# Designing an antibody Fv against Lysinibacillus YjcQ

The target was the YjcQ protein from Lysinibacillus, and the sequence used may cover just one of its domains.

Target sequence: MNKETIEKRKDLRMHLLIHLYEHYFKNKDKARYLRMKTEDIIADSETELAYKYLVDKGFVKNQSTSSITTLIITVDGIDFLESHILN

The site combined a helical surface (including L12, H15, H19, H23 and the acidic E39, D40 and D44), a strand from L34 to K37, and a loop at T65 to S67 leading into I68. All structures and binding outcomes here were computed, and none was measured.

Starting Fv: VH: QVQLVQSGGEVKKPGASVKVSCKASGYTQTIGHLSWVRQAPGQGLEWMGWIRPLTGAANYEQKFQGRVTMTTDTSTGTAYMELRSLTSDDTAVYYCARPNLEDDDFIDLNILGVWGQGTTVTVSS VL: DIQLTQSPDSLAVSLGERATINCKSSQSLLDSDDNENYLAWYQQKPGQPPKLLIYWASKRASGVPDRFSGSGSGTDFTLTISSLQAEDVAVYYCQQTFTTLATFGGGTKVDIK

The predicted pose of the binder on its target:
Amino acid sequence: MNKETIEKRKDLRMHLLIHLYEHYFKNKDKARYLRMKTEDIIADSETELAYKYLVDKGFVKNQSTSSITTLIITVDGIDFLESHILN
Amino acid sequence: QVQLVQSGGEVKKPGASVKVSCKASGYTQTIGHLSWVRQAPGQGLEWMGWIRPLTGAANYEQKFQGRVTMTTDTSTGTAYMELRSLTSDDTAVYYCARPNLEDDDFIDLNILGVWGQGTTVTVSS
Amino acid sequence: DIQLTQSPDSLAVSLGERATINCKSSQSLLDSDDNENYLAWYQQKPGQPPKLLIYWASKRASGVPDRFSGSGSGTDFTLTISSLQAEDVAVYYCQQTFTTLATFGGGTKVDIK
């Protein structure tokens, strides 16, 4: 395990969380959930692990069927991102 | 607004390899796929596979397994598709394409809203 | 593997008339969890890359004229150009996005009669 791998995983988690944050606040008149095919998440183990980390951390809530995964940033995820950016 | 700019056309002999580049101008990284599609002269579109730039994960159509490698260089925002052991059947225009992920509550990573201009590869003796 | 069959292979239509293009899938593209059909349509003019017209069977991409509409469900899908314009001369392709590795139909060439 090297430093570059750790940094890439941290960067991936941040990109995914930022995307859900931006979606949450951009779509005032639509559902604040982001939906994608479950297959698109599980086809890439790093992406799957990154979302699982965010869910386990309490920053993202998900619901998955065999075909559709629904994702939304939580208040804790929002607070984390805003604190991280401001500091 | 994102544009995909591809490398110039190439002429190759059978048995050689070709490496086509695709660089995003404007916005850089997305969570989606960068897909490669080819089109032989007078023929339809043929899906080759995709790479996910953020993770390097790639998935290839069976017909290209073992002959194709898709990579990215995140420092330059450039993706590459290398096709090896070329035959005349590989003469085609090669496109990179990706989704436009901006205004929906659903992400479909295989919808190709942004296309490169294409790279002509000619394989001849 | 999901196979897409387009018909007809080519079509000649008078200016201002309706053009109808069909795409048939070897298996259903309807997802029972969200009730969406995972089919897209592309337009390709000579010497140009393809351009997205329709996704999810009926949703028009940004900037695409109202004369383009998509319909159908399950295995049978239709692209309709309600009033053909000169700039609509092109080859049209359907694409399934139901699976992670998508597939294209064989294309339908539309010309002016």

Numbering is sequential along each chain. Antibody residues are marked heavy or light, and unmarked residues belong to the target. Initially, CDR-H1 and CDR-H2 lay against the helices, CDR-H3 paired with the strand, CDR-L1 met the loop, and CDR-L3 reached K37 and E39. Each variant was built on and compared with the template, the best design up to that point.

## 1. Heavy I31K + heavy F106N + heavy L109P + light D31N

This variant gave a large predicted loss and could not be placed reliably on the target. Heavy I31 had rested on L16 and H19, heavy F106 on the strand and I68, and heavy L109 on D40, while light D31 had hydrogen-bonded to S67. Replacing three hydrophobic side chains together may have removed too much packing.

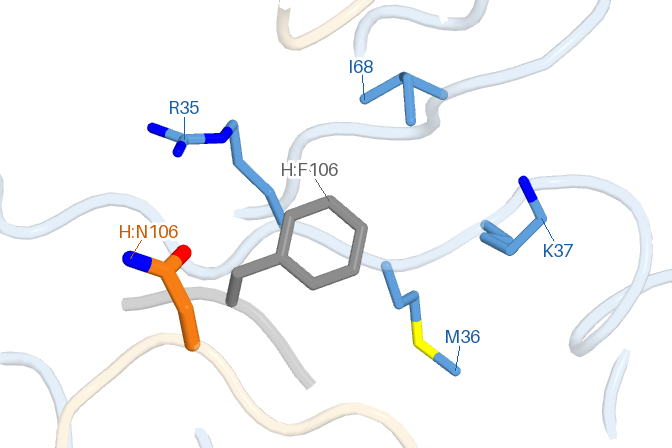
Heavy F106N overlaid on the earlier pose near R35, M36, K37 and I68, with the old side chain gray, the new one orange and target residues blue. Dashes in these pictures mark polar contacts in a single prediction; the text counts only contacts that most of the models share.

## 2. Heavy R52H + light D34M

Predicted affinity held about level, so the template stayed. In CDR-H2, heavy H52 gave up arginine's salt bridge to D44 and its bond to the D40 backbone, hydrogen-bonding to T47 instead. Light M34 kept the I68 contact and added R35, and heavy D108 formed a salt bridge with K37. Gains and losses may have cancelled.

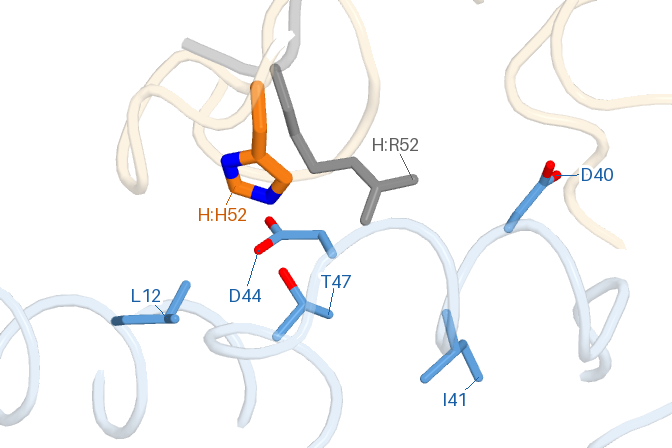
Heavy R52H with target D40, D44 and T47.

## 3. Heavy L54F + heavy I107P

Computed binding went down sharply. Heavy F54 still covered L12 and H15 and also reached D11. Heavy P107 touched R35 but lost isoleucine's packing on L34 and its backbone hydrogen bond with R35. Proline has no backbone NH, which makes disrupted strand pairing a plausible cause.

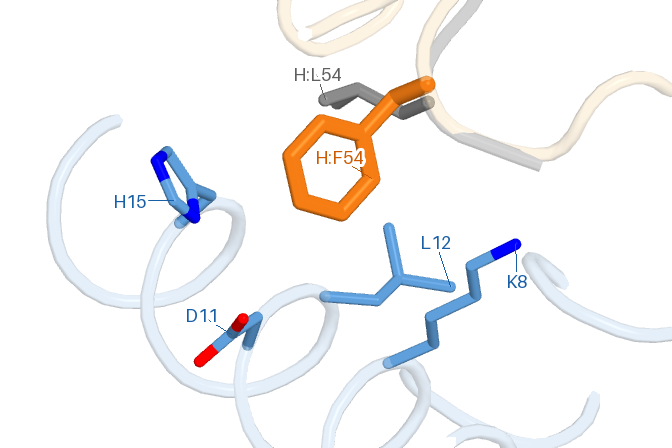
Heavy L54F with target D11, L12 and H15.

## 4. Heavy D104E + heavy D105G

The pair came out ahead in the prediction and became the template. Heavy D104 had only grazed H23 and L34, whereas heavy E104 made a backbone hydrogen bond to R35. Heavy G105 kept its own backbone bond to R35 but gave up aspartate's salt bridge. New hydrogen bonds also linked heavy E102 to H23 and heavy N110 to D40. Glycine may have let CDR-H3 settle better along the strand.

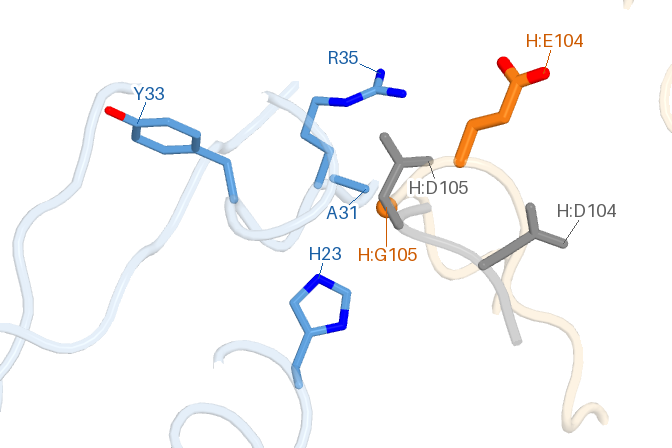
Heavy D105G and heavy D104E with target H23, A31, Y33 and R35.

## 5. Heavy F106K + light T99S

Predicted affinity rose, and both mutations were carried forward. Heavy K106 still lay against R35, now with like charges close together, and lost phenylalanine's contacts with M36 and I68. Light D31 and light D33 picked up packing on I68, perhaps using the vacated space. Light S99, like the threonine, only brushed E39. These contacts did not clearly explain the gain.

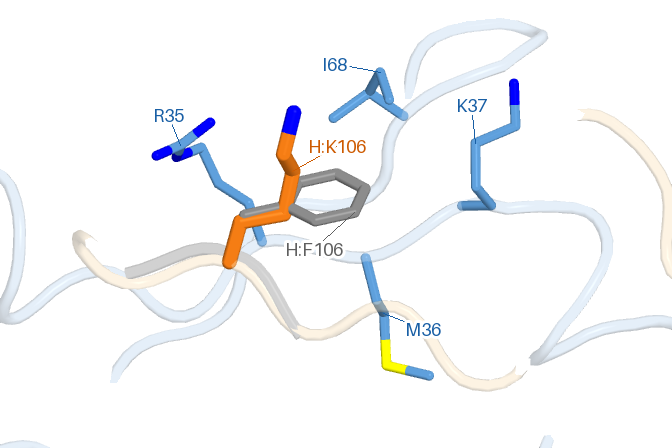
Heavy F106K with target R35, M36, K37 and I68.

## 6. Heavy K106Y + light T100Q

This variant underperformed in silico. Heavy Y106 removed the like-charge pairing and packed against R35 and M36, while light Q100 moved threonine's hydrogen bond from E39 to D40. However, heavy E104 lost its bond to R35, heavy N110 its bond to D40, and light D31 its I68 contact. The larger side chains may have displaced their neighbours.

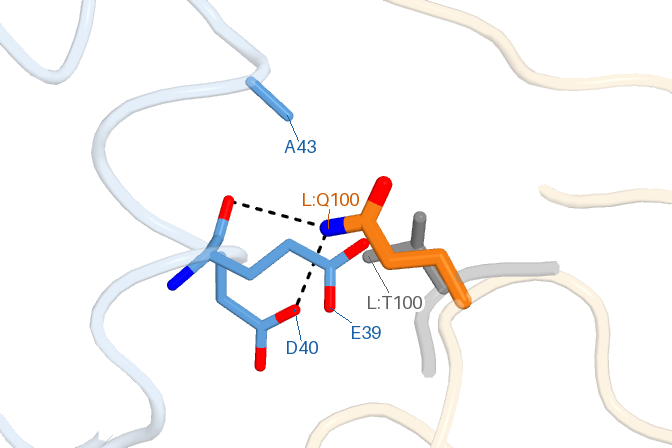
Light T100Q with target E39, D40 and A43.

## 7. Heavy K106R + heavy I107L + light D33Y + light D34T

Predicted affinity fell steeply. Heavy R106 kept a positive charge near R35 without packing on it. Heavy L107 still touched L34 but lost the backbone bond with R35. Light Y33 lay against T65 without aspartate's hydrogen bonds to T65 and S67, and light T34 retained the I68 contact. Both the strand and the loop seemed less well held.

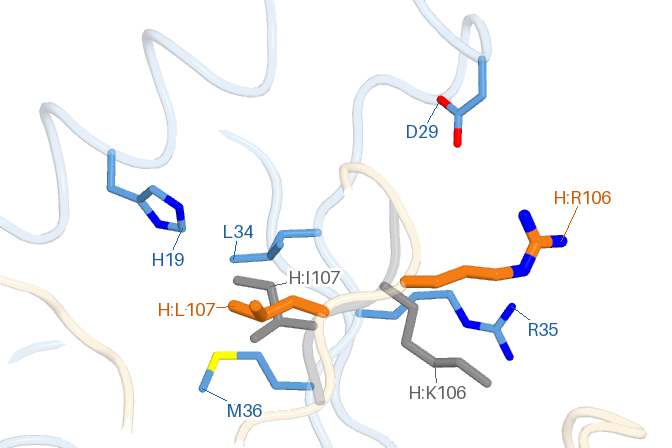
Heavy I107L and heavy K106R with target L34, R35 and M36.

## 8. Heavy E102S + heavy L109V + light D34N + light Y38A

The result was a large predicted loss, with no dependable binding pose. In the template, heavy E102 had bonded to H23, heavy L109 had covered M36 and D40, light D34 had touched I68, and light Y38 had packed against K37. Three replacements were smaller and probably left gaps.

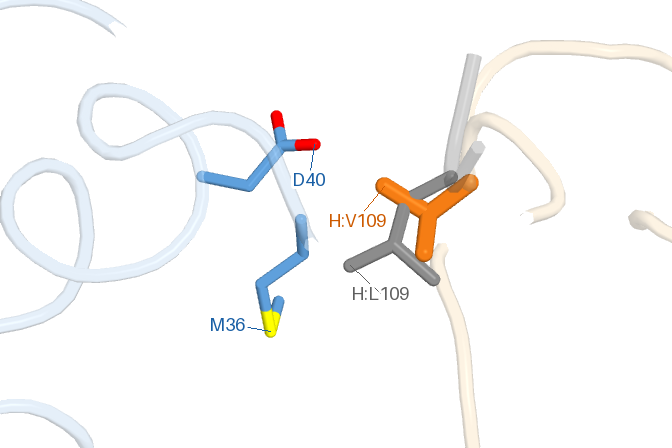
Heavy L109V overlaid on the earlier pose near target M36 and D40.

## 9. Heavy R52K + heavy G105Y

These mutations came out far behind in the prediction. Heavy K52 reproduced arginine's contacts with D40, D44 and T47, and heavy Y105 kept the backbone bond to R35. Yet heavy E102 lost its bond to H23, heavy E104 switched its backbone bond from R35 to H23, and heavy W50 left A43. A bulky ring in place of glycine may have shifted CDR-H3.

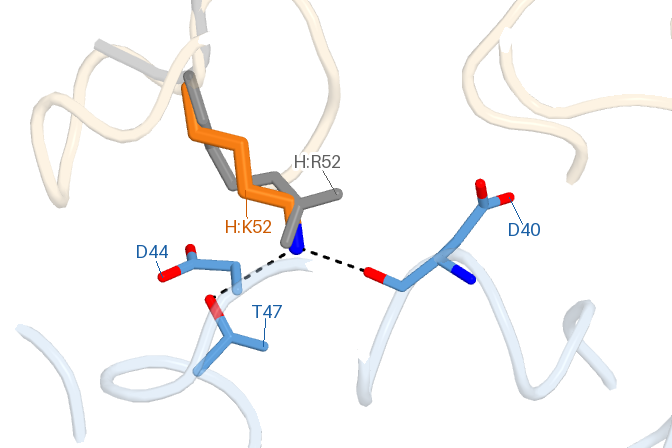
Heavy R52K with target D40, D44 and T47.

## 10. Heavy G105V + light D33S + light F98Y + light T100G

Computed binding dropped substantially, and the pose became uncertain. Branched valine may have hindered strand pairing at heavy 105. The mutations also shortened light D33, which had bonded to T65 and S67, and removed the light T100 side chain that had bonded to E39. Light F98 had only skimmed K37 and E39.

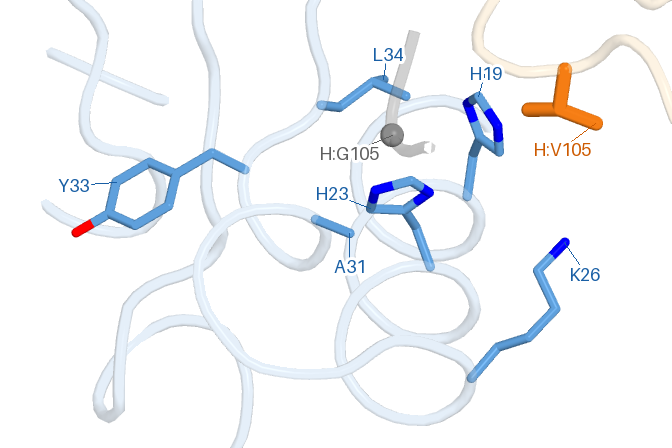
Heavy G105V overlaid on the earlier pose near target H23, A31, Y33 and L34.

## 11. Heavy Q29N + light D33Q

A large predicted loss followed. Heavy N29 lost what had been only a marginal contact with H15. Light Q33 merely grazed the loop where aspartate had bonded to T65 and S67, and light D31 lost a salt bridge with K37. A short carboxylate probably suited the loop's hydroxyls better than a longer amide.

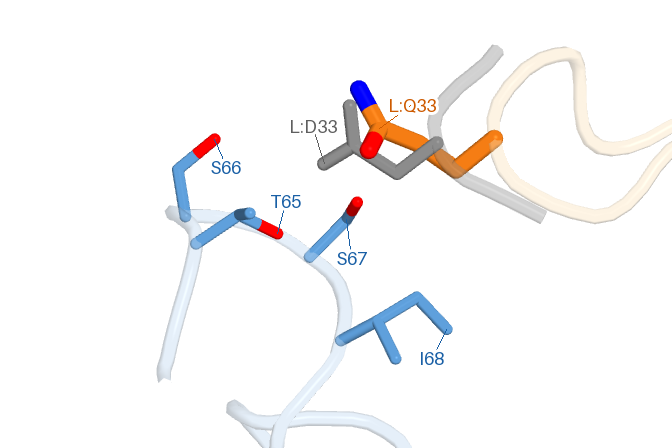
Light D33Q with target T65, S66, S67 and I68.

## 12. Heavy G105L + light T100D

The variant underperformed badly in silico and yielded no trustworthy pose. Leucine added bulk where glycine had paired with the R35 backbone, and aspartate put a negative charge where light T100 had bonded to the acidic E39. Crowding, repulsion or both could have been responsible.

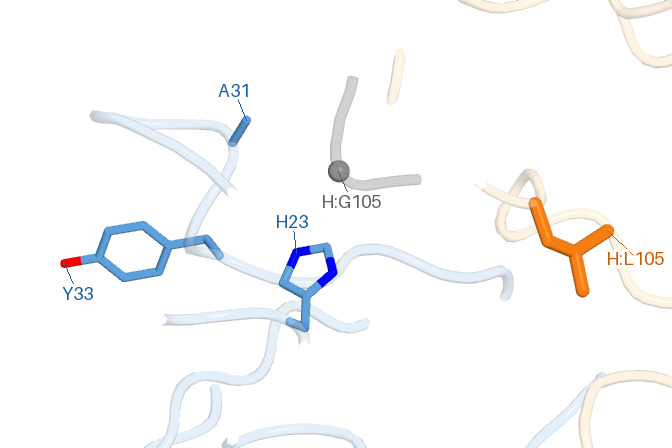
Heavy G105L overlaid on the earlier pose near target H23, A31 and Y33.

## 13. Heavy L109E + light Y38K

Predicted affinity fell a long way, and the binding arrangement was unresolved. Heavy L109 had packed against M36 and D40, and light Y38 against K37. Each replacement probably faced a like charge, glutamate beside D40 and lysine beside K37.

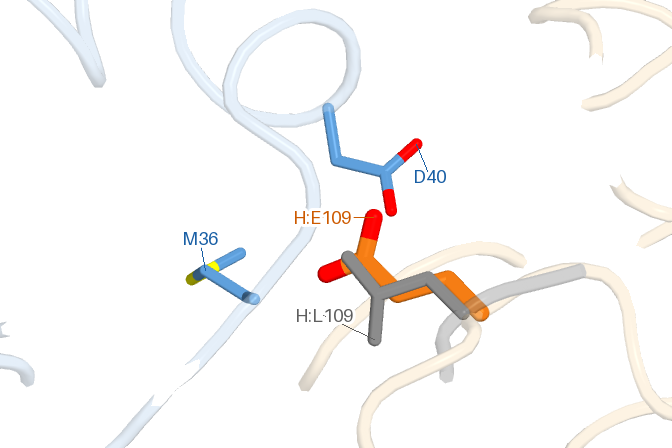
Heavy L109E overlaid on the earlier pose near target M36 and D40.

## 14. Heavy T30S + heavy N100L + heavy L101E + light D31L

This set gave a predicted gain and became the template. Light L31 traded aspartate's salt bridge to K37 and hydrogen bond to S67 for packing on both, while keeping I68. Heavy D108 took over the K37 salt bridge, despite sitting near D40, and light D33 added a bond to the S67 backbone. Heavy S30 only brushed H19, and heavy 100 and 101 had no stable target contact before or after. Better packing may have helped, but no mutation was tested alone.

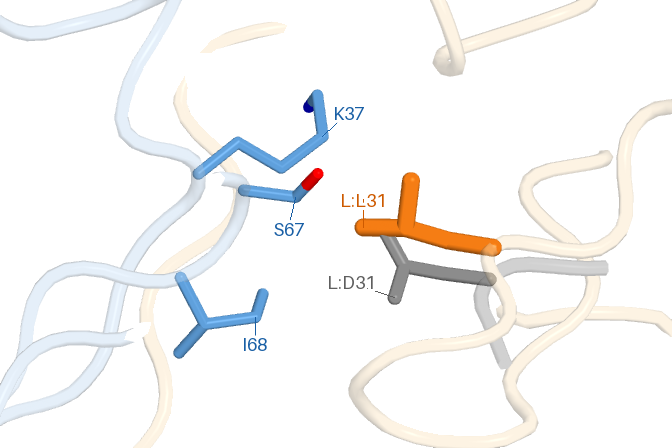
Light D31L with target K37, S67 and I68.

## 15. Heavy N110W + light Y38D

Computed binding went down markedly. Heavy W110 kept a hydrogen bond to D40 and added packing there. Light D38 replaced tyrosine's packing on K37 with a salt bridge, and light L31 lost its K37 contact too. Lost cover over K37 or the bulk of tryptophan may have outweighed the new interactions.

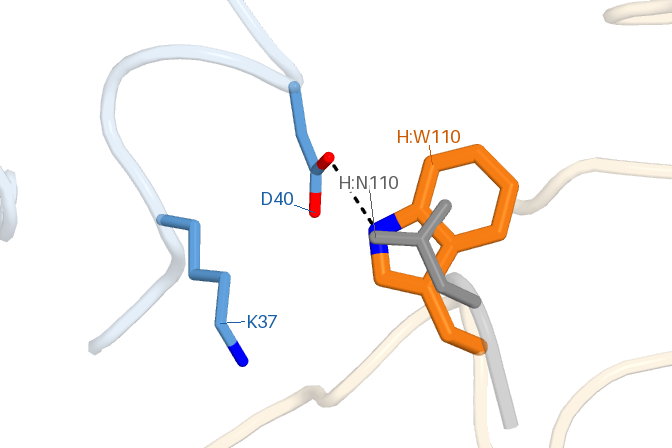
Heavy N110W with target K37 and D40.

## What the predictions favor

Variant 14 was the best design, with a confidently modelled interface and a large predicted gain over the start. It carried heavy T30S + N100L + L101E + D104E + D105G + F106K and light D31L + T99S.

Final Fv: VH: QVQLVQSGGEVKKPGASVKVSCKASGYTQSIGHLSWVRQAPGQGLEWMGWIRPLTGAANYEQKFQGRVTMTTDTSTGTAYMELRSLTSDDTAVYYCARPLEEDEGKIDLNILGVWGQGTTVTVSS VL: DIQLTQSPDSLAVSLGERATINCKSSQSLLLSDDNENYLAWYQQKPGQPPKLLIYWASKRASGVPDRFSGSGSGTDFTLTISSLQAEDVAVYYCQQTFSTLATFGGGTKVDIK

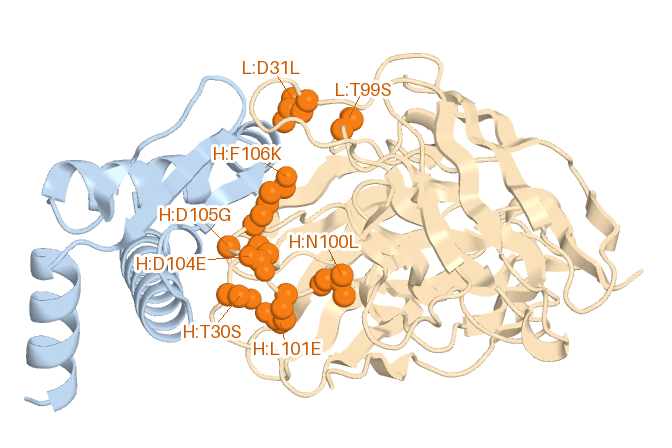
The final complex, with the target pale blue, the Fv pale orange and side chains that differ from the start as orange spheres.

Because mutations always came in groups, these preferences are inferences. Along the strand, the predictions favored backbone bonds to R35 from heavy E104, G105 and I107, with glycine at heavy 105 and isoleucine packing on L34. Lysine was preferred at heavy 106 despite the nearby R35. K37 was best served by packing from light L31 and light Y38, plus a salt bridge from heavy D108. The T65 to S67 loop favored the short hydrogen-bond acceptor of light D33.

On the helices, the best design kept hydrophobic heavy L54 on L12 and H15, heavy L109 across M36 and D40, and heavy E102 and N110 bonded to H23 and D40. Heavy R52 and T55 held D44, although one variant lost that salt bridge with little predicted change.

The predictions argued against bulk at heavy 105, losing the backbone bond at heavy 107, and replacing heavy L109, light D33 or light Y38. They also disfavored acids at heavy 109 or light 100, beside E39 and D40.